Student: The target is a cupin domain-containing protein from Planctomycetales.

Target sequence: MAATAALGFSASSASANPSADPSAPLDAQALEHLVVSVDDVPTAQFEWGTLKWMLSADQSPGAEQTLGICQIFPGKINPLHYHPNCEEILYMIAGRGRHRLGDESVELTPGMAIRIPQNVHHNLENIGWETILCLVSFSTGDRKMVHVQ

Starting minibinder: MSLDYYKNRKWIFVNIFVKKGKKTLIIPMLFAAKEGTDELTKEALERVKKKYKEAKEEYKDDPDVKIILTKASNAVEPENAELYRVKI

In silico complex, binder last:
Amino acid sequence: MAATAALGFSASSASANPSADPSAPLDAQALEHLVVSVDDVPTAQFEWGTLKWMLSADQSPGAEQTLGICQIFPGKINPLHYHPNCEEILYMIAGRGRHRLGDESVELTPGMAIRIPQNVHHNLENIGWETILCLVSFSTGDRKMVHVQ
Amino acid sequence: MSLDYYKNRKWIFVNIFVKKGKKTLIIPMLFAAKEGTDELTKEALERVKKKYKEAKEEYKDDPDVKIILTKASNAVEPENAELYRVKI
């Protein structure tokens, strides 16, 4: 099968976003910004856990979403915050957490997802003895956040 | 074609902090450095300048707002990173 021809390697100008025409081939330089490995991105370290920012519009020009990998250490809780410009979806891969959503809280275990609406105060507490591992996604490539206190 | 753009790159955290009272709005950015260096690419610098200009314009009439631009060239989260101060 001619997969290389289907990818359309041409000398066209660089663009991170695909053409609006679904039949148009991707630019080769744009492809370089579309695939990233967790091994290549840095780990942001905190007293409560870690974050790895896999993709955003800063890393992959034109991206309309942000994806990260989050760890929360046993007995820790990330800072209370909200996002003024996007919603978030969090998917639990491992561990056991208590997720605050506004004035409510819910227990999250592996395989559960939570939607965090824009402007809603939230955080996640690790109430288990294993490190929480979760994916976080945002409906913008240019997420903002507001810490309270 | 190579899908190795991010391989063996240094990384640069850039933050714009917009502070008023007890609230801090954070506009976080993370860039792969120019290959073989610890410097922002031209494209990354233009994105930083654009977001900083937009923040300054949005809050230009509020004297209680402080806007701080910081840069760190390591994997440490921005609140723990080395800081540059930019005159507003």
């Amino acid at each position: 099968m001619a997969a290389t021809a289907a990818l359309g390697f041409s000398a066209s100008s660089a663009s991170a976003n695909p053409s609006a025409d679904p039949s148009a081939p991707l630019d080769a330089q744009a492809l370089e910004h579309l695939v990233v490995s967790v091994d290549d991105v840095p780990t942001a370290q905190f007293e409560w856990g870690t974050l790895k920012w896999m993709l955003s519009a800063d890393q992959s020009p034109g991206a309309e979403q942000t994806l990260g990998i989050c760890q929360i250490f046993p007995g820790k809780i990330n800072p209370l915050h909200y996002h003024p410009n996007c919603e978030e979806i969090l998917y639990m891969i491992a561990g056991r957490g208590r997720h605050r959503l506004g004035d409510e809280s819910v227990e999250l275990t592996p395989g559960m997802a939570i939607r965090i609406p824009q402007n809603v105060h939230h955080n996640l507490e690790n109430i288990g003895w294993e490190t929480i591992l979760c994916l976080v996604s945002f409906s913008t490539g240019d997420r903002k956040m507001v810490h309270v206190q | 074609m190579s899908l190795d753009y991010y391989k063996n790159r240094k990384w640069i955290f850039v933050n714009i902090f917009v502070k008023k009272g007890k609230k801090t709005l954070i506009i976080p950015m993370l860039f792969a450095a120019k290959e073989g260096t610890d410097e922002l690419t031209k494209e990354a610098l233009e994105r930083v300048k654009k977001k900083y200009k937009e923040a300054k314009e949005e809050y230009k009439d509020d004297p209680d707002v402080k806007i701080i631009l910081t840069k760190a060239s390591n994997a440490v989260e921005p609140e723990n990173a080395e800081l540059y101060r930019v005159k507003i």

All structures and outcomes here come from computer predictions, not measurements.

The first mutant combines L3G and E77I. Binder L3 rests on target L31, and binder E77 on target F46. Is binding preserved?

Tutor: No, predicted binding is greatly reduced, and the binder has no reliable placement. Glycine removes a hydrophobic side chain and may loosen the loop, but either edit could be responsible. The starting design remains the incumbent.

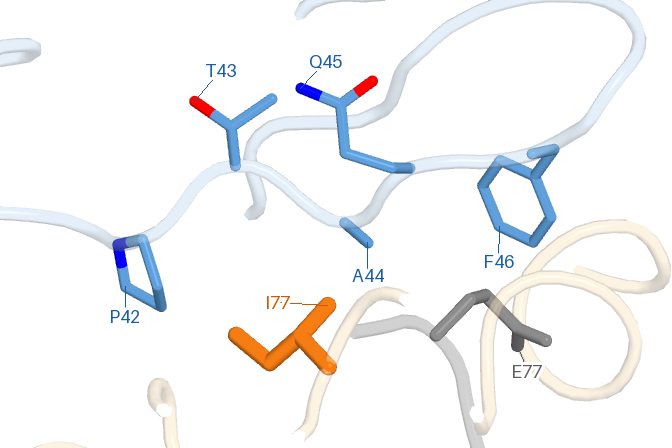
Binder edit E77I near target A44, Q45 and F46, with the old side chain gray, the new one orange and target residues blue. Dashes in these pictures mark polar contacts in a single prediction; some don't hold up in repeat predictions, and the text doesn't count them.

Student: Binder M29, in the second strand, lies against target D58. Is M29W a downgrade from the incumbent?

Tutor: Yes, a large predicted downgrade, with no convincing docked arrangement. The rigid, bulky indole may not fit where flexible methionine does.

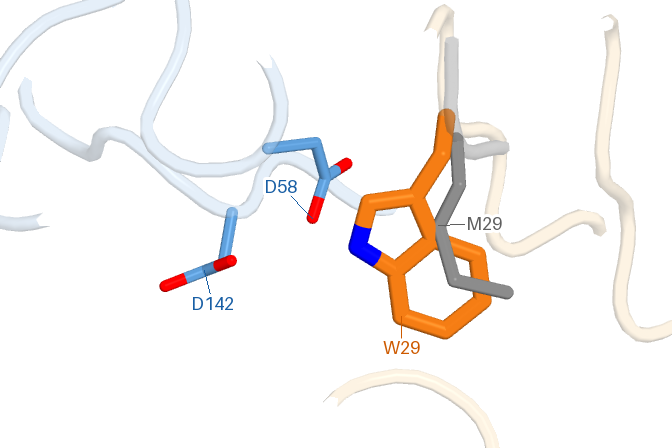
M29W beside target D58 and D142.

Student: Binder Y6, in a loop, touches target H33 and V36 and hydrogen-bonds to the backbone of H33 and Q59. How would you characterise Y6R?

Tutor: As severely impaired binding, by prediction. Arginine only grazes Q59. Binder W11 also loses target V41, binder P28 loses target R143, and binder D4 comes near the like-charged target D40. The ring probably helps seat this loop.

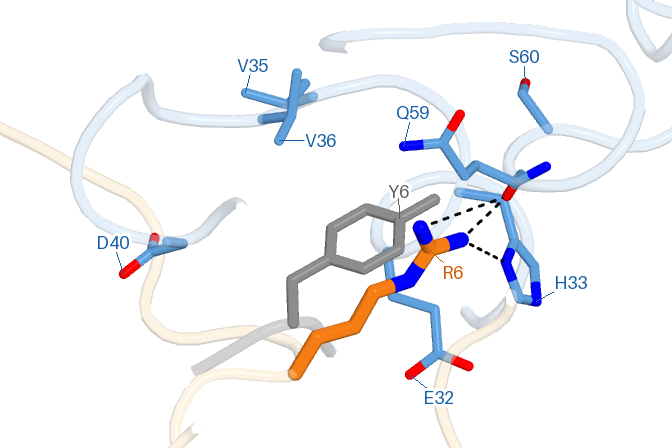
Y6R among target H33, V36, D40 and Q59.

Student: Binder W11, in the first strand, covers target V41 and P42 and hydrogen-bonds to the D40 backbone. Does W11S improve or worsen binding?

Tutor: It worsens predicted binding sharply, leaving the complex poorly defined. Serine is presumably too small and polar to cover that hydrophobic patch.

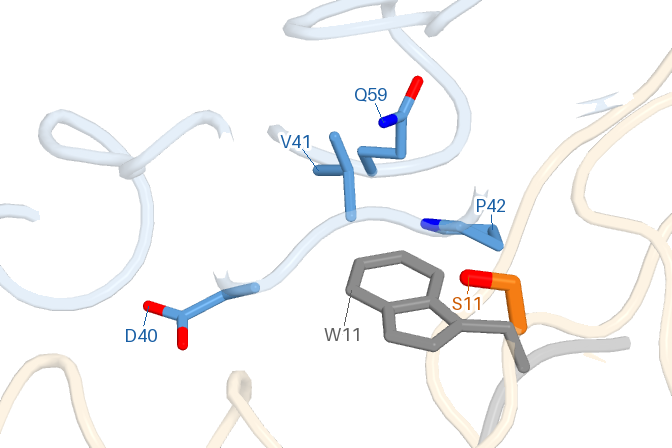
W11S near target D40, V41, P42 and Q59.

Student: Binder I26 pairs its backbone with target M145 and leans on M145 and H147. Binder R47, on the first helix, touches target A57 and D58 and forms salt bridges with D58 and D142. Is I26S with R47H harmful or helpful?

Tutor: Very harmful, the predictions suggest, and no dependable binding mode emerges. Serine gives up hydrophobic bulk, while histidine is shorter than arginine and mostly uncharged. Their effects can't be separated here.

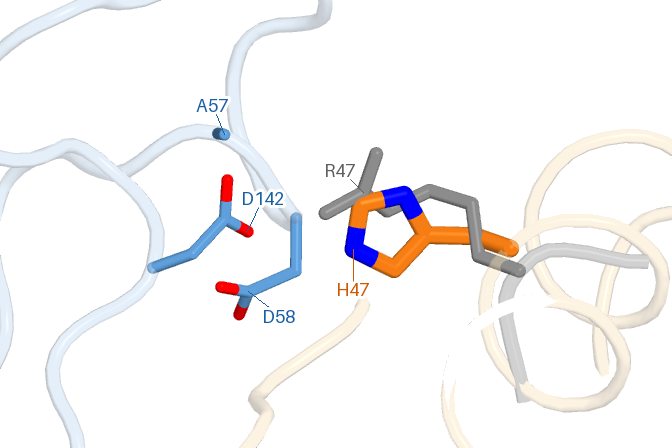
R47H near target A57, D58 and D142.

Student: Is binding preserved with R47L alone, replacing that same salt-bridging arginine?

Tutor: No, predicted binding falls steeply, and the placement is again uncertain. Leucine cannot pair with the target's aspartates, so this acidic patch seems to need a long, positive side chain.

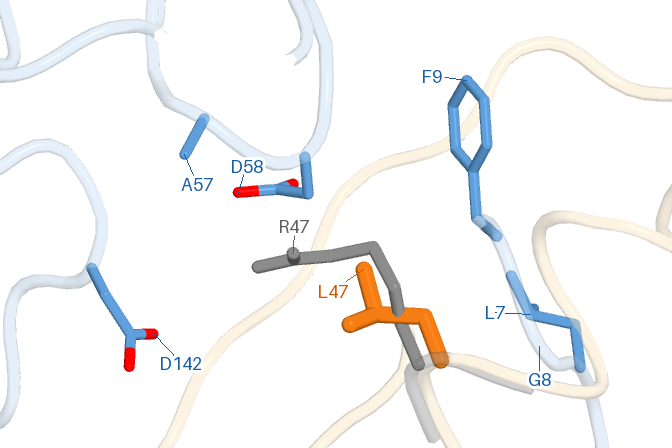
R47L with target A57, D58 and D142 among the surrounding residues.

Student: Binder A75, in a loop, just brushes target A44. Should A75V count as a downgrade?

Tutor: No, it is essentially a lateral move in the predictions. Valine makes no consistent target contact, so its extra bulk apparently adds nothing. The incumbent stays.

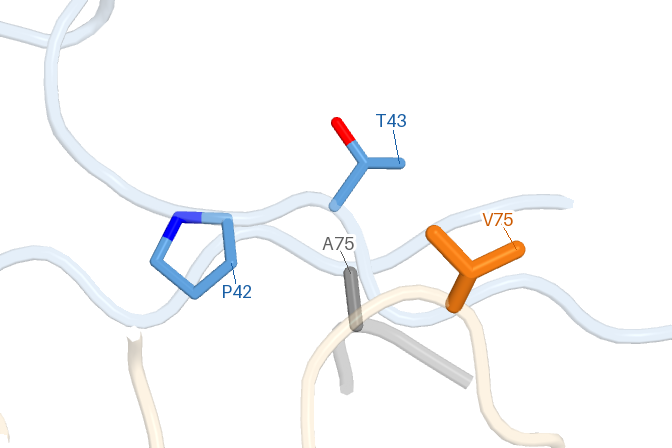
A75V near target P42 and T43.

Student: Back at binder M29, against target D58, what is the outcome of M29A?

Tutor: Impaired predicted binding, though less drastically than with tryptophan. Alanine still touches D58. Binder L25 gains contact with target P84, while binder K51 stops packing against target D142. Perhaps the small side chain leaves this region underfilled.

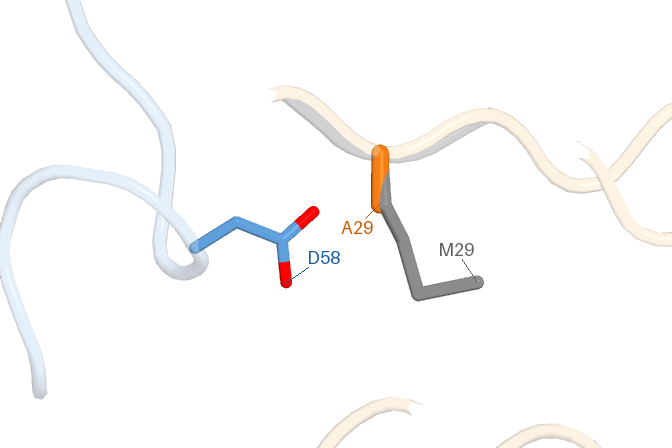
M29A beside target D58.

Student: Does M29L with E79R improve or worsen binding? M29 contacts target D58, while binder E79, in a loop, has no lasting target contact.

Tutor: The pair worsens it greatly in the predictions, and the binder finds no clear position. Branched leucine may fit poorly, or the charge reversal may disturb the binder. Neither edit is isolated.

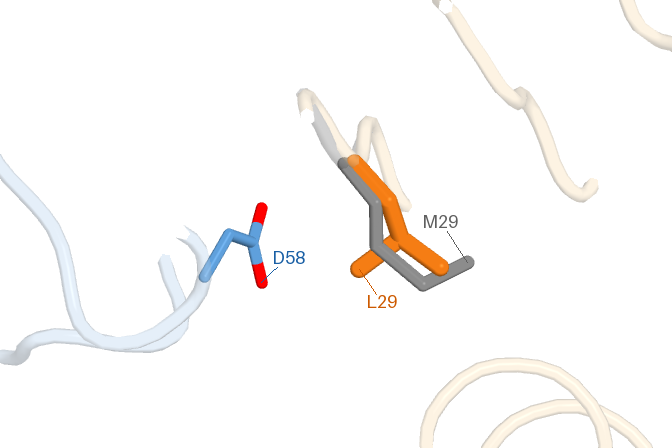
M29L beside target D58.

Student: Is I26D with M29R harmful or helpful? Binder I26 sits on target M145 and H147, and M29 on target D58.

Tutor: Apparently very harmful, with no trustworthy predicted complex. Aspartate is a poor strand former and puts charge against a methionine, although the arginine could also be responsible.

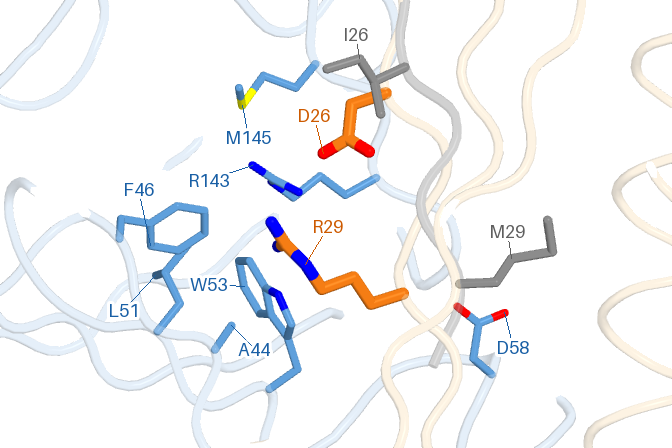
I26D and M29R with target W53, D58, R143 and M145 among the residues shown.

Student: Binder P28, in the second strand, nestles against target R143. Does P28Y preserve binding?

Tutor: No, predicted binding is much reduced, and the docking becomes uncertain. Tyrosine may crowd the site, or the strand may depend on proline's constrained backbone.

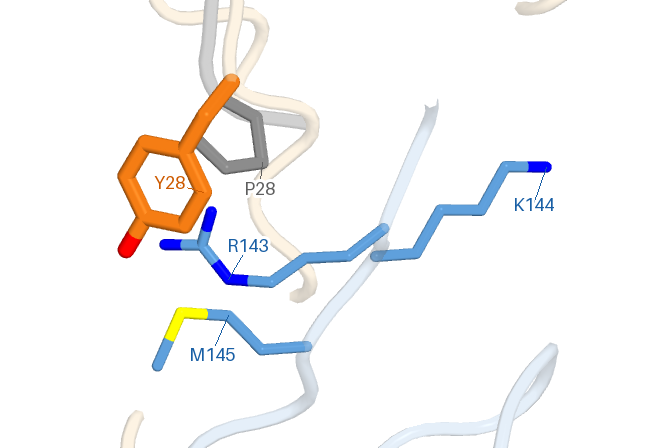
P28Y near target R143, K144 and M145.

Student: Binder A75 makes only glancing contact with target A44. Is A75P a downgrade?

Tutor: No, a large predicted upgrade. Proline packs against both A44 and F46 of the target. Since valine gives no gain, hydrophobic bulk alone seems insufficient, and the ring probably holds the loop in a shape that meets this strand. This mutant becomes the incumbent, so A75P carries forward.

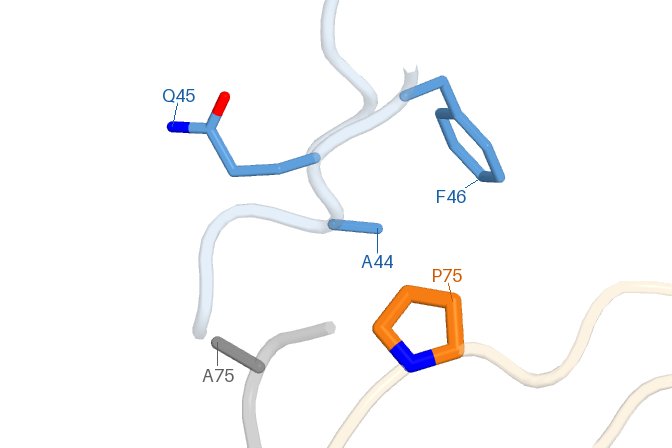
A75P against target A44, Q45 and F46.

Student: In this incumbent, binder Y6 touches target H33 and V36 and hydrogen-bonds to the Q59 backbone. How would you characterise Y6F?

Tutor: Essentially unchanged predicted binding. Phenylalanine loses the hydrogen bond but lies against H33, V36 and Q59. Binder K7 now touches target D40, and binder L30 gains a backbone hydrogen bond to target D58. Taken with Y6R, this suggests the ring matters more than the hydroxyl. The incumbent keeps Y6.

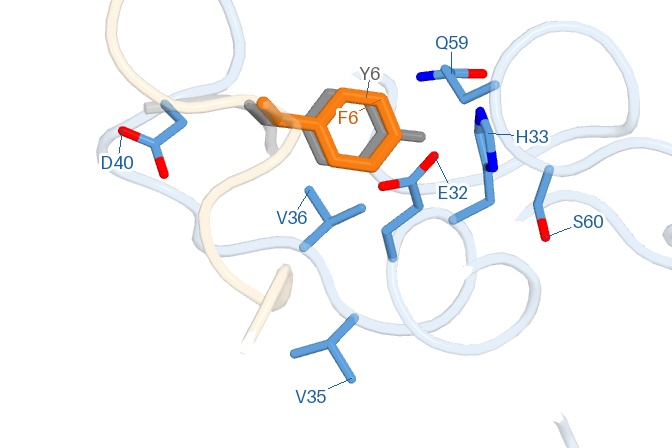
Y6F among target H33, V36 and Q59.

Student: Does M29R on its own, at the binder methionine touching target D58, improve or worsen binding?

Tutor: It worsens predicted binding greatly. Arginine does form salt bridges with target D58 and D142, and the backbone bond from binder L30 to D58 appears. But binder R47 loses its packing against target A57 and D58, and binder W11 loses target V41. The new arginine may compete with R47. Given the other edits here, methionine's slim, neutral chain seems to fit best.

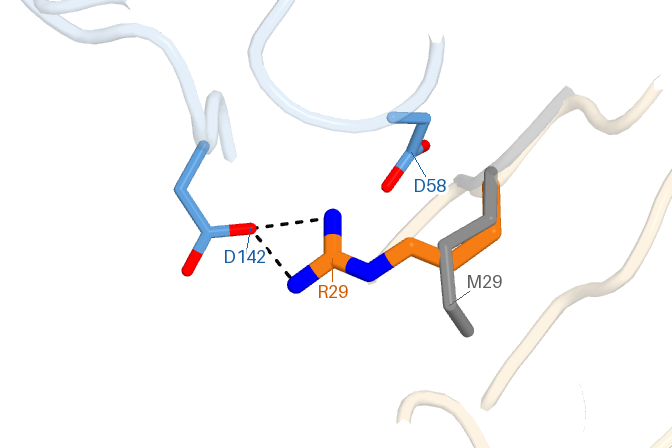
M29R beside target D58 and D142.

Student: Binder E77 rests on target F46. Is E77F harmful or helpful?

Tutor: Neither, by prediction. Phenylalanine also touches F46, and the L30 backbone bond to target D58 appears again, but an aromatic partner brings no evident benefit. E77 stays.

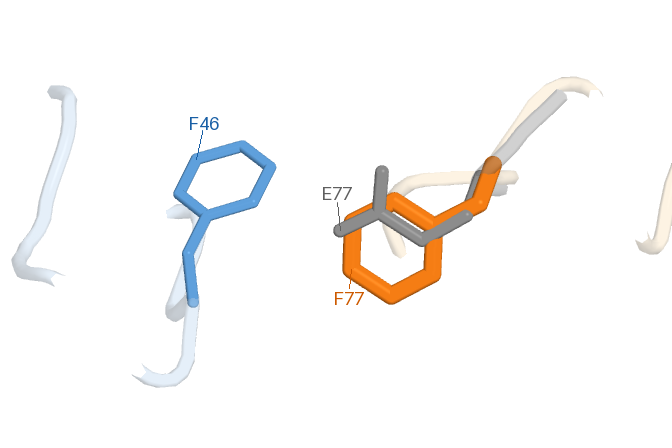
E77F beside target F46.

Student: Binder F13, in the first strand, covers target P42 and A44, and binder K23, in the second, touches target V146. Is binding preserved with F13Y and K23E?

Tutor: Preserved and improved, according to the predictions. Both new residues keep the same partners, so those contacts don't explain the gain, and neither edit can be credited alone. This mutant becomes the incumbent.

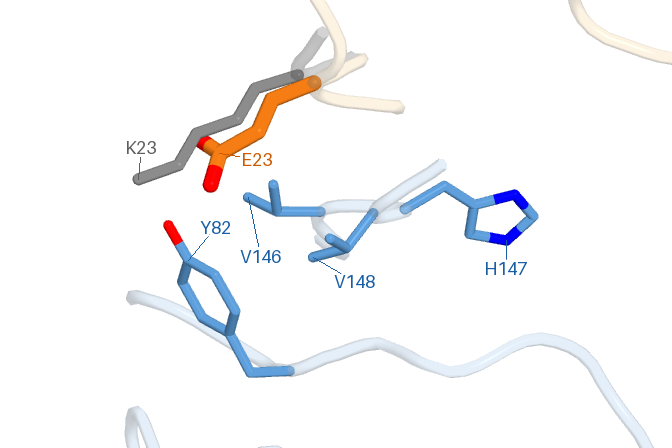
K23E near target Y82, V146, H147 and V148.

Student: Which design is best overall?

Tutor: That one, carrying F13Y, K23E and A75P. It is predicted to bind far better than the start, with a confidently modelled interface.

Final sequence: MSLDYYKNRKWIYVNIFVKKGKETLIIPMLFAAKEGTDELTKEALERVKKKYKEAKEEYKDDPDVKIILTKASNPVEPENAELYRVKI

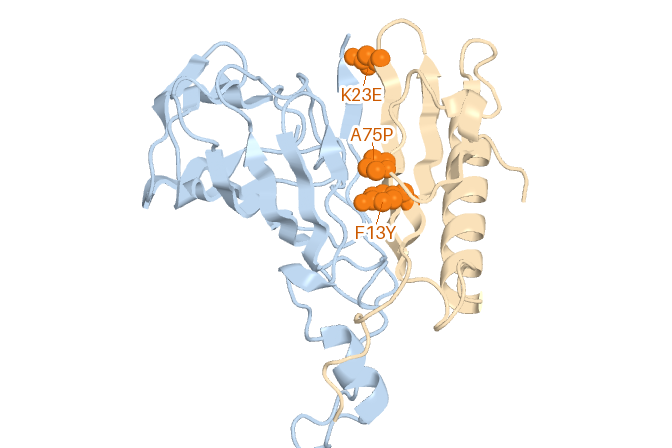
The final complex, with the target pale blue, the binder pale orange and side chains that differ from the start as orange spheres.

Student: What does this target want from a binder?

Tutor: The predictions favor a strand that pairs with the target's C-terminal stretch, with binder K22, T24 and I26 making backbone hydrogen bonds to target Q149, H147 and M145. Hydrophobic I26 looks worth keeping, though it is only changed alongside other edits. Further along, they favor proline at binder 28 against target R143 and methionine at 29 against target D58. The acidic D58 and D142 are served by binder R47 and K51.

They also favor aromatic cover: tyrosine or phenylalanine at binder 6 for target H33 and V36, tryptophan at 11 for V41 and P42, and a ring at 13 for P42 and A44, with Y13 and E23 preferred as a pair. Proline at binder 75 suits target A44 and F46, while 77 accepts glutamate or phenylalanine.

They argue against losing the rings at 6 and 11, removing the charge at 47, or placing large aromatics at 28 and 29. They also disfavor shrinking M29 or making it arginine, even though that adds salt bridges.